Editing a Minibinder Against a Thioesterase

The target is a thioesterase with this sequence: MTDRAYVDDGHCFACGPLNPDGLHLEFAPDGDDGVRAKIALPEKFQGWRGTAHGGIVMTLIDEAMAHACGRVGERGVTASMDLRFRAPVPLGEPLVVSATVRWKRRNVLGLDASIELADGTLLASAEGSFVSRGPLGKERYGIPDAV

The starting minibinder has this sequence: INAEPFLDGLAGLSFRDFLEAIGRLMTRVERADAAGEPPVLSEAGLEVVADRLTERADATDAAGELTPEEEEMHNDLVVRIKRMMMRERRRREQ

This is the structural model for those sequences.
Amino acid sequence: MTDRAYVDDGHCFACGPLNPDGLHLEFAPDGDDGVRAKIALPEKFQGWRGTAHGGIVMTLIDEAMAHACGRVGERGVTASMDLRFRAPVPLGEPLVVSATVRWKRRNVLGLDASIELADGTLLASAEGSFVSRGPLGKERYGIPDAV
Amino acid sequence: INAEPFLDGLAGLSFRDFLEAIGRLMTRVERADAAGEPPVLSEAGLEVVADRLTERADATDAAGELTPEEEEMHNDLVVRIKRMMMRERRRREQ
Repeated sequence: MTDRAYVDDGHCFACGPLNPDGLHLEFAPDGDDGVRAKIALPEKFQGWRGTAHGGIVMTLIDEAMAHACGRVGERGVTASMDLRFRAPVPLGEPLVVSATVRWKRRNVLGLDASIELADGTLLASAEGSFVSRGPLGKERYGIPDAV
Repeated sequence: INAEPFLDGLAGLSFRDFLEAIGRLMTRVERADAAGEPPVLSEAGLEVVADRLTERADATDAAGELTPEEEEMHNDLVVRIKRMMMRERRRREQ
């Protein structure tokens, strides 16, 4: 397969700055091998009343893991994920979404991730494996630096 | 089974045949897990398999003989091994 299928064009539903309907997650470094983002989910991401849809929870976790791969210089694509829903994820409340690279074997990376309330209450946790499709250069989301 | 004697028995295989043998092992591991049967390999045994797999891949690459298809087979097997290690760890913790 060509690498054409792994182009970040800025329209990612989770973090893409060019996707007007997306979550617009913004990740910051968290230690040497991790990232974190703060977000409060709007009502439109509801699953059951007052709580985020489980698919949106999965999206937050997956994006955090992908960004953690970028933290260690790799363009990672999801290969496997095991997610545990520990408690309902409330809408409208500040959440902390984080992920850390735990190991790497050639171009396969192992990730841990979690979603917590601001007070540290664990709402979701996950482990996953990502496959690197190449180094993450200065290219960011398919947008040239001059933008 | 015991990972080290099994892997030692594969030492004479080409890397391609080695990958195929590990693939068959992982299919057996995965079937036992899905059926709720006793694990074929412990978490530690699975890690030994992953270590030997990556060592062989590194050596093949260093010799200039690693094909893109073999790299993909290595990646797939590492993902599968690590998933089974996670499932075994979580089973022990329950």

All structures and outcomes described here are computed predictions, and none has been measured in an experiment.

1. The first design makes the edits N75P and R83Y in helix 4, and the modelled interaction gets weaker. Binder Asn75 rests against target Val108 and Val131, whereas proline touches Asn107 and Val131. Binder Arg83 only grazes target Ser80, and tyrosine finds no lasting partner. Polar links to target Arg105, Arg106 and Glu127 also disappear. Proline lacks a backbone hydrogen-bond donor and may distort the helix, although its effect is not isolated. The starting sequence remains the working design.

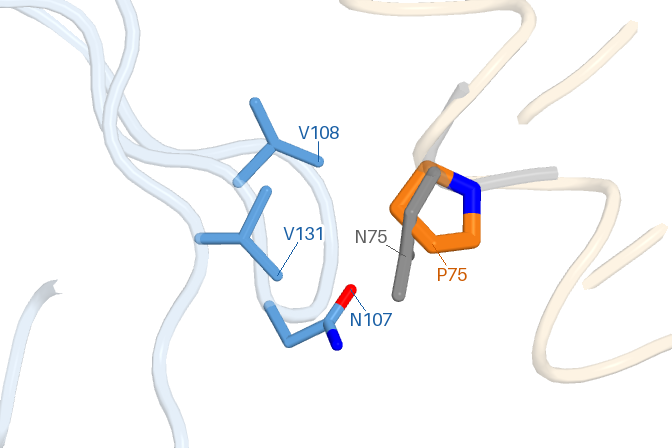
N75P, with the old side chain in gray, the new one in orange, and target Asn107, Val108 and Val131 in blue. These views use one predicted model apiece and draw its polar contacts as dashes; the discussion ignores those that don't recur across predictions.

2. With V78Y and M86R, both in helix 4, the modelled interaction gets stronger. Binder Met86 simply lies against target Asp82. Arginine forms a salt bridge with it, hydrogen-bonds to target Ser80 and Ser129, and touches Glu127, so a long, positive side chain appears to suit this acidic, polar patch. Binder Tyr78 meets the same target residues as valine (Trp103, Arg105 and Val108), while binder Ala50 and Asp51 lose their polar links to Arg105. The contacts point to Arg86 without proving it responsible, and both edits enter the working design.

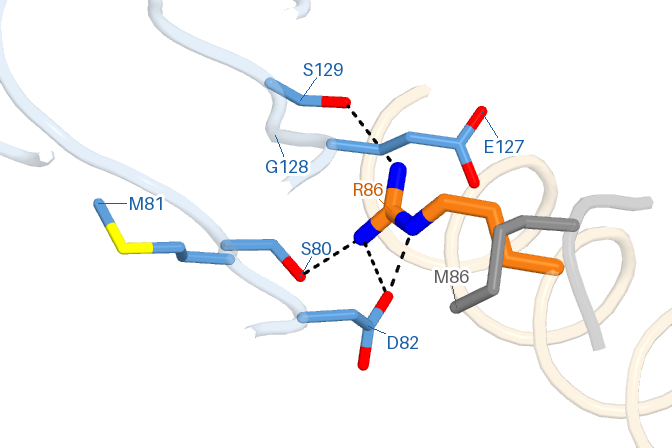
M86R beside target Ser80, Asp82, Glu127 and Ser129.

3. Combining V79L and R86H in helix 4 makes the modelled interaction much weaker. No reliable placement of the binder emerges, so the new contacts are unknown. Leucine may be too large where binder Val79 fits against target Ala79, Val108 and Ser129. Histidine, shorter than arginine and mostly uncharged, would probably give up the salt bridge to target Asp82. Neither edit is kept.

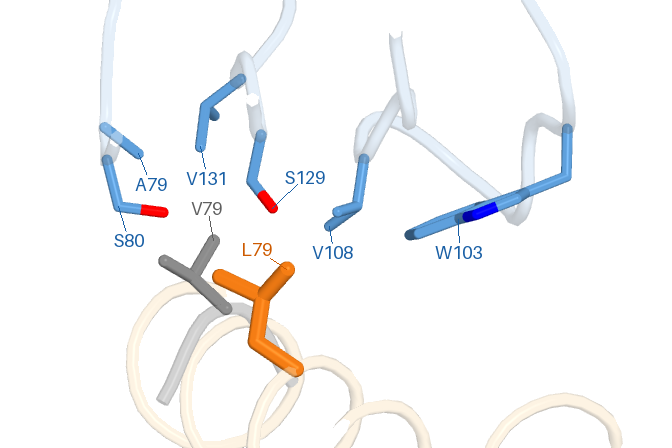
V79L among target Ala79, Trp103, Val108, Ser129 and Val131.

4. The edit T54I in helix 3 leaves the modelled interaction about as strong as before. Binder Thr54 touches target Arg106, and the larger, nonpolar isoleucine reaches Arg105 as well. Elsewhere, binder Glu71 gains a hydrogen bond to target Asn107, and binder Arg90 trades contact with target Arg84 for a salt bridge to Glu127. These shifts bring no clear benefit, so the working design keeps threonine.

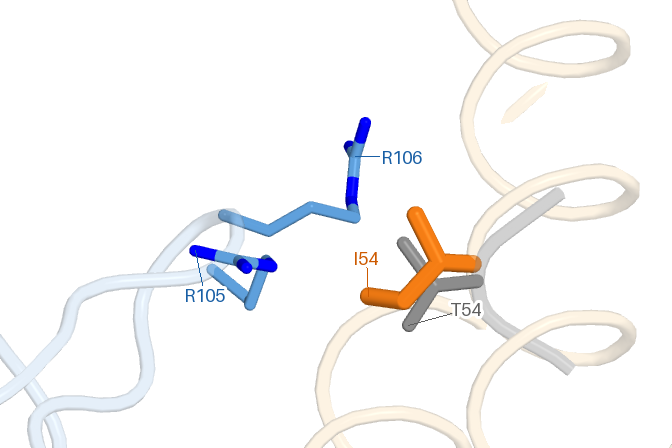
T54I next to target Arg105 and Arg106.

5. This design places E72F and R89Y in helix 4, and the modelled interaction becomes far weaker. Binder Arg89 loses its salt bridge to target Glu127, and binder Glu72 its faint contact with target Arg133. Neither aromatic ring settles on the target, and packing shifts around binder positions 75, 78 and 79. Removing charges that face opposite charges is a plausible cause, though the two edits cannot be judged separately. Both are discarded.

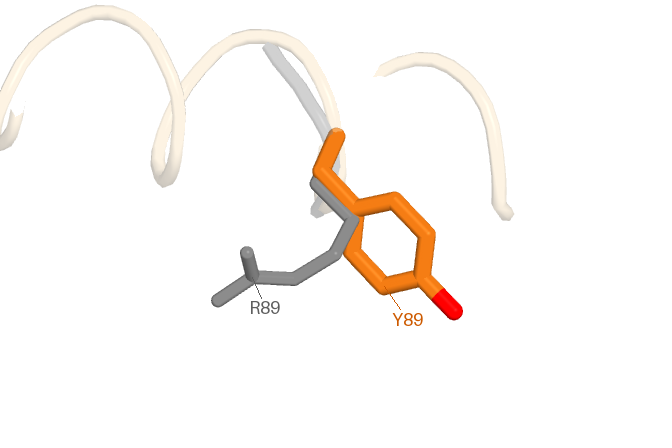
R89Y, with the old binder laid onto the new pose and no target residue near enough to draw.

6. When H74F is made alone in helix 4, the modelled interaction grows stronger. Both rings lie against target Arg106, but phenylalanine offers a larger, less polar face, which may fit better against the arginine. Binder Glu72 and Arg90 gain salt bridges to target Arg133 and Glu127, respectively, while binder Thr54 leaves target Arg106 and Arg90 leaves target Arg84. Part of the benefit may therefore be indirect. Phe74 joins the working design.

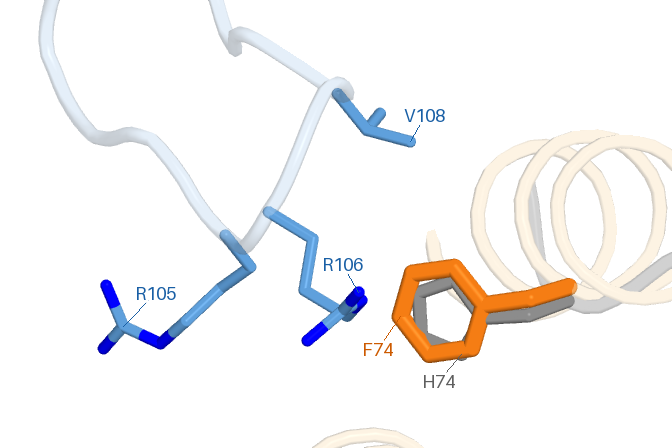
H74F with target Arg105, Arg106 and Val108.

7. The helix 4 edits E71D and N75Y give a much weaker modelled interaction. The complex is too uncertain for its contacts to be read. In the working design, binder Glu71 pairs with target Arg106, and binder Asn75 sits against target Val108 and Val131. The shorter aspartate might fall short of its partner, and tyrosine might crowd the valines. The working design is unchanged.

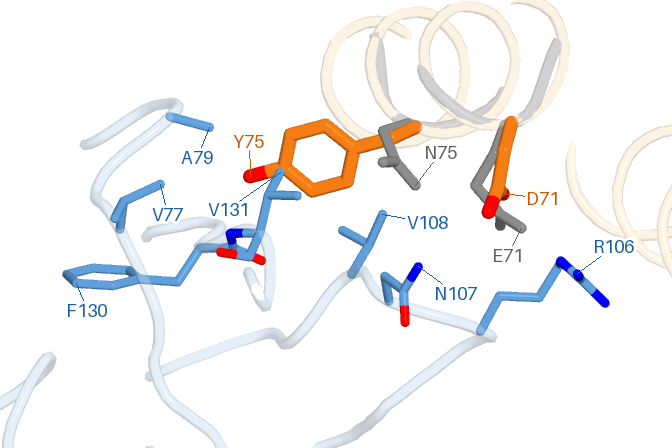
N75Y and E71D, with the variant laid onto the earlier design's pose, near target Arg106, Asn107, Val108 and Val131.

8. Next, Y78V restores the original valine and K82A shortens a side chain one turn along helix 4. The modelled interaction gets stronger. Binder position 78 still touches target Trp103, Arg105 and Val108, and Ala82 keeps the lysine's contact with Trp103. What changes is that target Arg105 regains its hydrogen bond to the backbone of binder Ala50 and its salt bridge with binder Asp51. Less bulk, less nearby positive charge, or both may let it settle there. Both edits are carried forward.

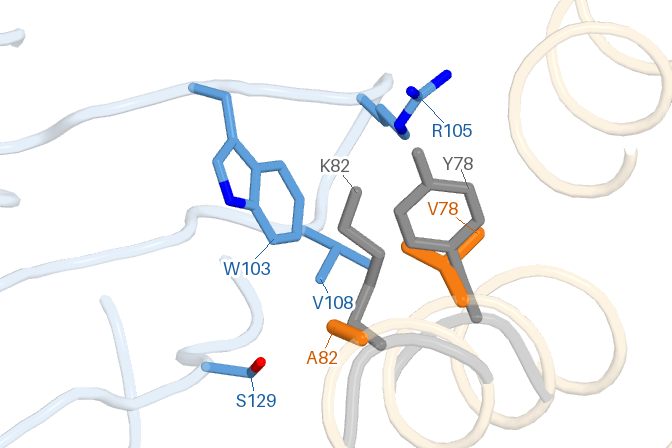
Y78V and K82A near target Trp103, Arg105 and Val108.

9. A design carrying E71D and V79E in helix 4 shows a weaker modelled interaction. Binder Asp71 keeps the glutamate's hydrogen bond to target Asn107 but loses the salt bridge to Arg106. Binder Glu79, like valine, touches target Ala79 and Ser129, and it adds a hydrogen bond to Ser80. That bond may not repay the lost ion pair or the cost of partly burying a charge. Both edits are dropped.

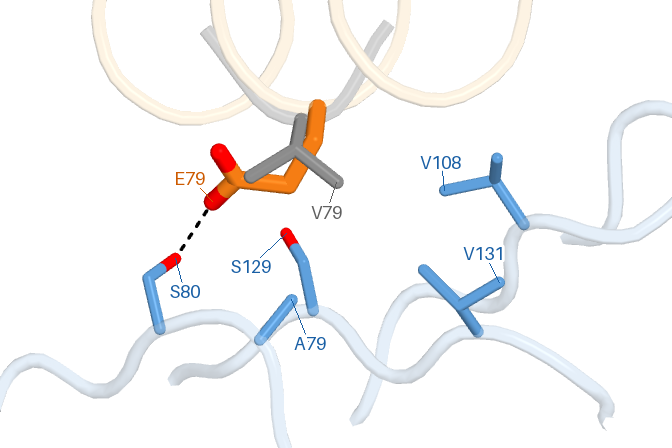
V79E facing target Ala79, Ser80 and Ser129.

10. Pairing T54S in helix 3 with R86K in helix 4 weakens the modelled interaction. Binder Ser54 preserves threonine's hydrogen bond to target Arg105. Binder Lys86 preserves the salt bridge to target Asp82 but loses the hydrogen bonds to Ser80 and Ser129. This suggests that arginine's branched, hydrogen-bonding tip matters beyond its charge, although T54S may also contribute. The working design retains Thr54 and Arg86.

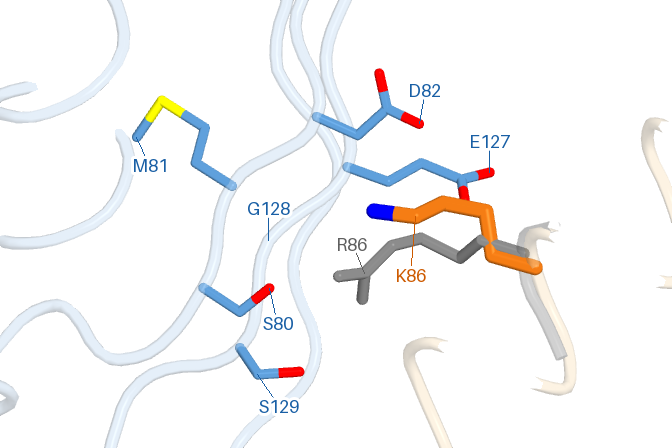
R86K beside target Ser80, Asp82, Glu127 and Ser129.

11. After A21V in helix 2, the modelled interaction is essentially unchanged. Neither alanine nor valine makes lasting contact with the target here, which probably explains why the added bulk matters so little. The edit is not adopted.

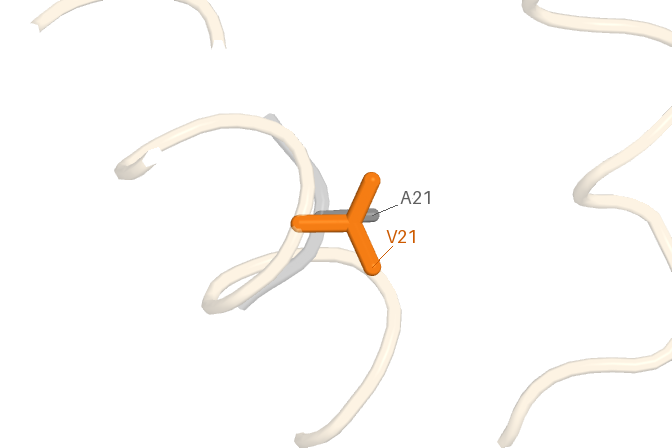
A21V, with no target residue close enough to show.

12. With R90K in helix 4, the modelled interaction stays about the same. Binder Arg90 forms a salt bridge with target Asp82, whereas lysine loses it and lies near the like charge of target Arg84. These contacts would suggest a penalty, so they do not explain the result. Arg90 stays in the working design.

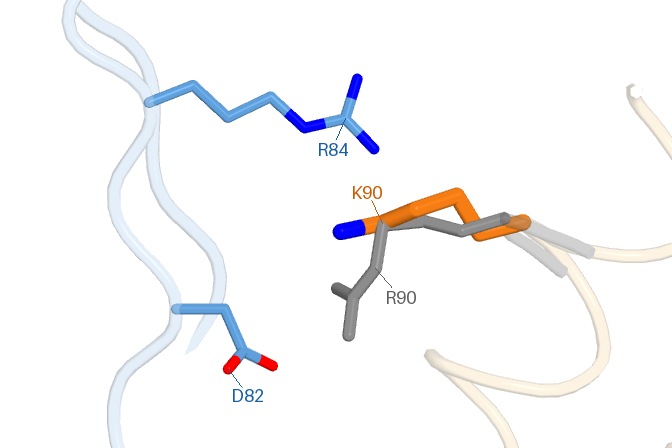
R90K near target Asp82 and Arg84.

13. This design introduces A57G in helix 3 and F74G in helix 4, and the modelled interaction becomes weaker. Binder position 57 only brushes target Arg106 in either form. Removing the ring of binder Phe74 ends its packing against target Arg105 and Arg106. Hydrogen bonds from binder Ala50 and Thr54 to Arg105 also go, as does the salt bridge to target Arg133, although binder Glu47 now pairs with Arg105. Lost packing and glycine's tendency to loosen helices could both contribute. Neither edit is retained.

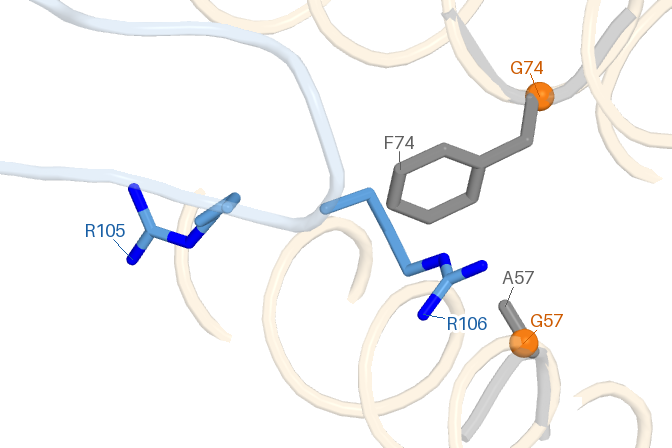
F74G and A57G with target Arg105 and Arg106.

14. Making T54D and D58Y together in helix 3 leads to a weaker modelled interaction. Binder Asp54 replaces threonine's hydrogen bond to target Arg105 with a salt bridge. Binder Asp58, however, loses its salt bridge to target Arg106, and tyrosine makes no stable contact in its place. The loss at one arginine may outweigh the gain at the other. The working design stands.

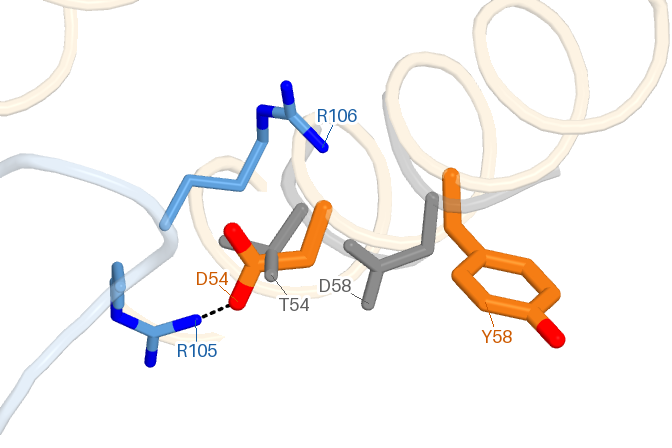
T54D and D58Y alongside target Arg105 and Arg106.

15. The edits G23A in helix 2 and R83A in helix 4 make little difference to the modelled interaction. Binder position 23 has no regular target partner, and position 83 only skims target Ser80 as either arginine or alanine. Both seem peripheral to the interface, and neither edit is kept.

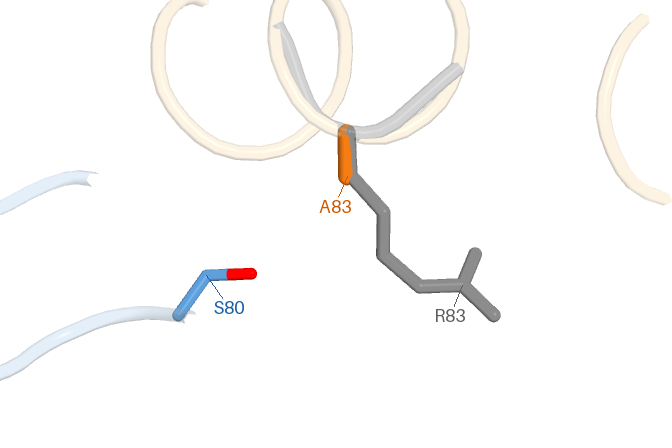
R83A next to target Ser80.

The best design overall is design 8, which differs from the start by H74F, K82A and M86R. Its modelled interaction is far stronger than that of the starting binder, and its interface is predicted with confidence.

Its sequence is: INAEPFLDGLAGLSFRDFLEAIGRLMTRVERADAAGEPPVLSEAGLEVVADRLTERADATDAAGELTPEEEEMFNDLVVRIARMMRRERRRREQ

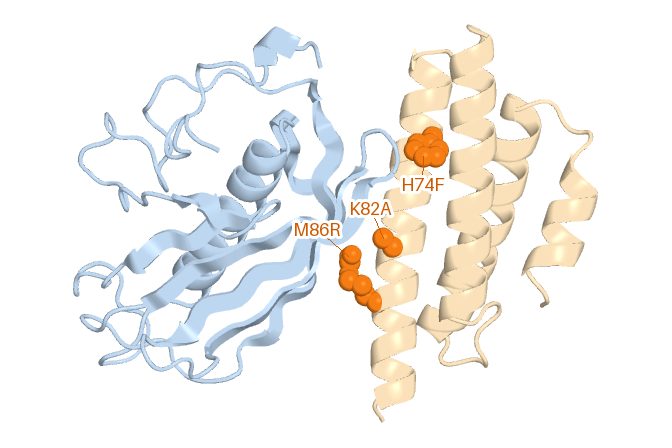
The whole final complex, with the target in pale blue, the binder in pale orange, and the side chains changed by H74F, K82A and M86R as orange spheres.

The predictions favor a binder that surrounds target Arg105 and Arg106 with acidic and hydrogen-bonding groups. Binder Asp51, Thr54 and the Ala50 backbone hold Arg105, while binder Asp58, Asp61 and Glu71 pair with Arg106. Phenylalanine at binder position 74 lies against both arginines and is the only improvement isolated by a single edit.

Along the middle of helix 4, compact side chains are favored. Binder Asn75, Val78, Val79 and Ala82 cover the largely nonpolar surface around target Ala79, Trp103, Val108 and Val131. Beyond them, binder position 86 is best served by arginine, which reaches target Asp82, Ser80 and Ser129 together. Binder Arg89 and Glu72 complement target Glu127 and Arg133, respectively, while binder positions 21, 23, 83 and 90 each tolerate at least one substitution.

The changes to avoid are inferred from paired edits, so each is less certain alone. The predictions disfavor proline or glycine in the contacting helices, added bulk at binder position 75, and bulk or charge at 79. They also disfavor shorter side chains at 71 and 86, and aromatic rings in place of the binder's salt-bridging residues.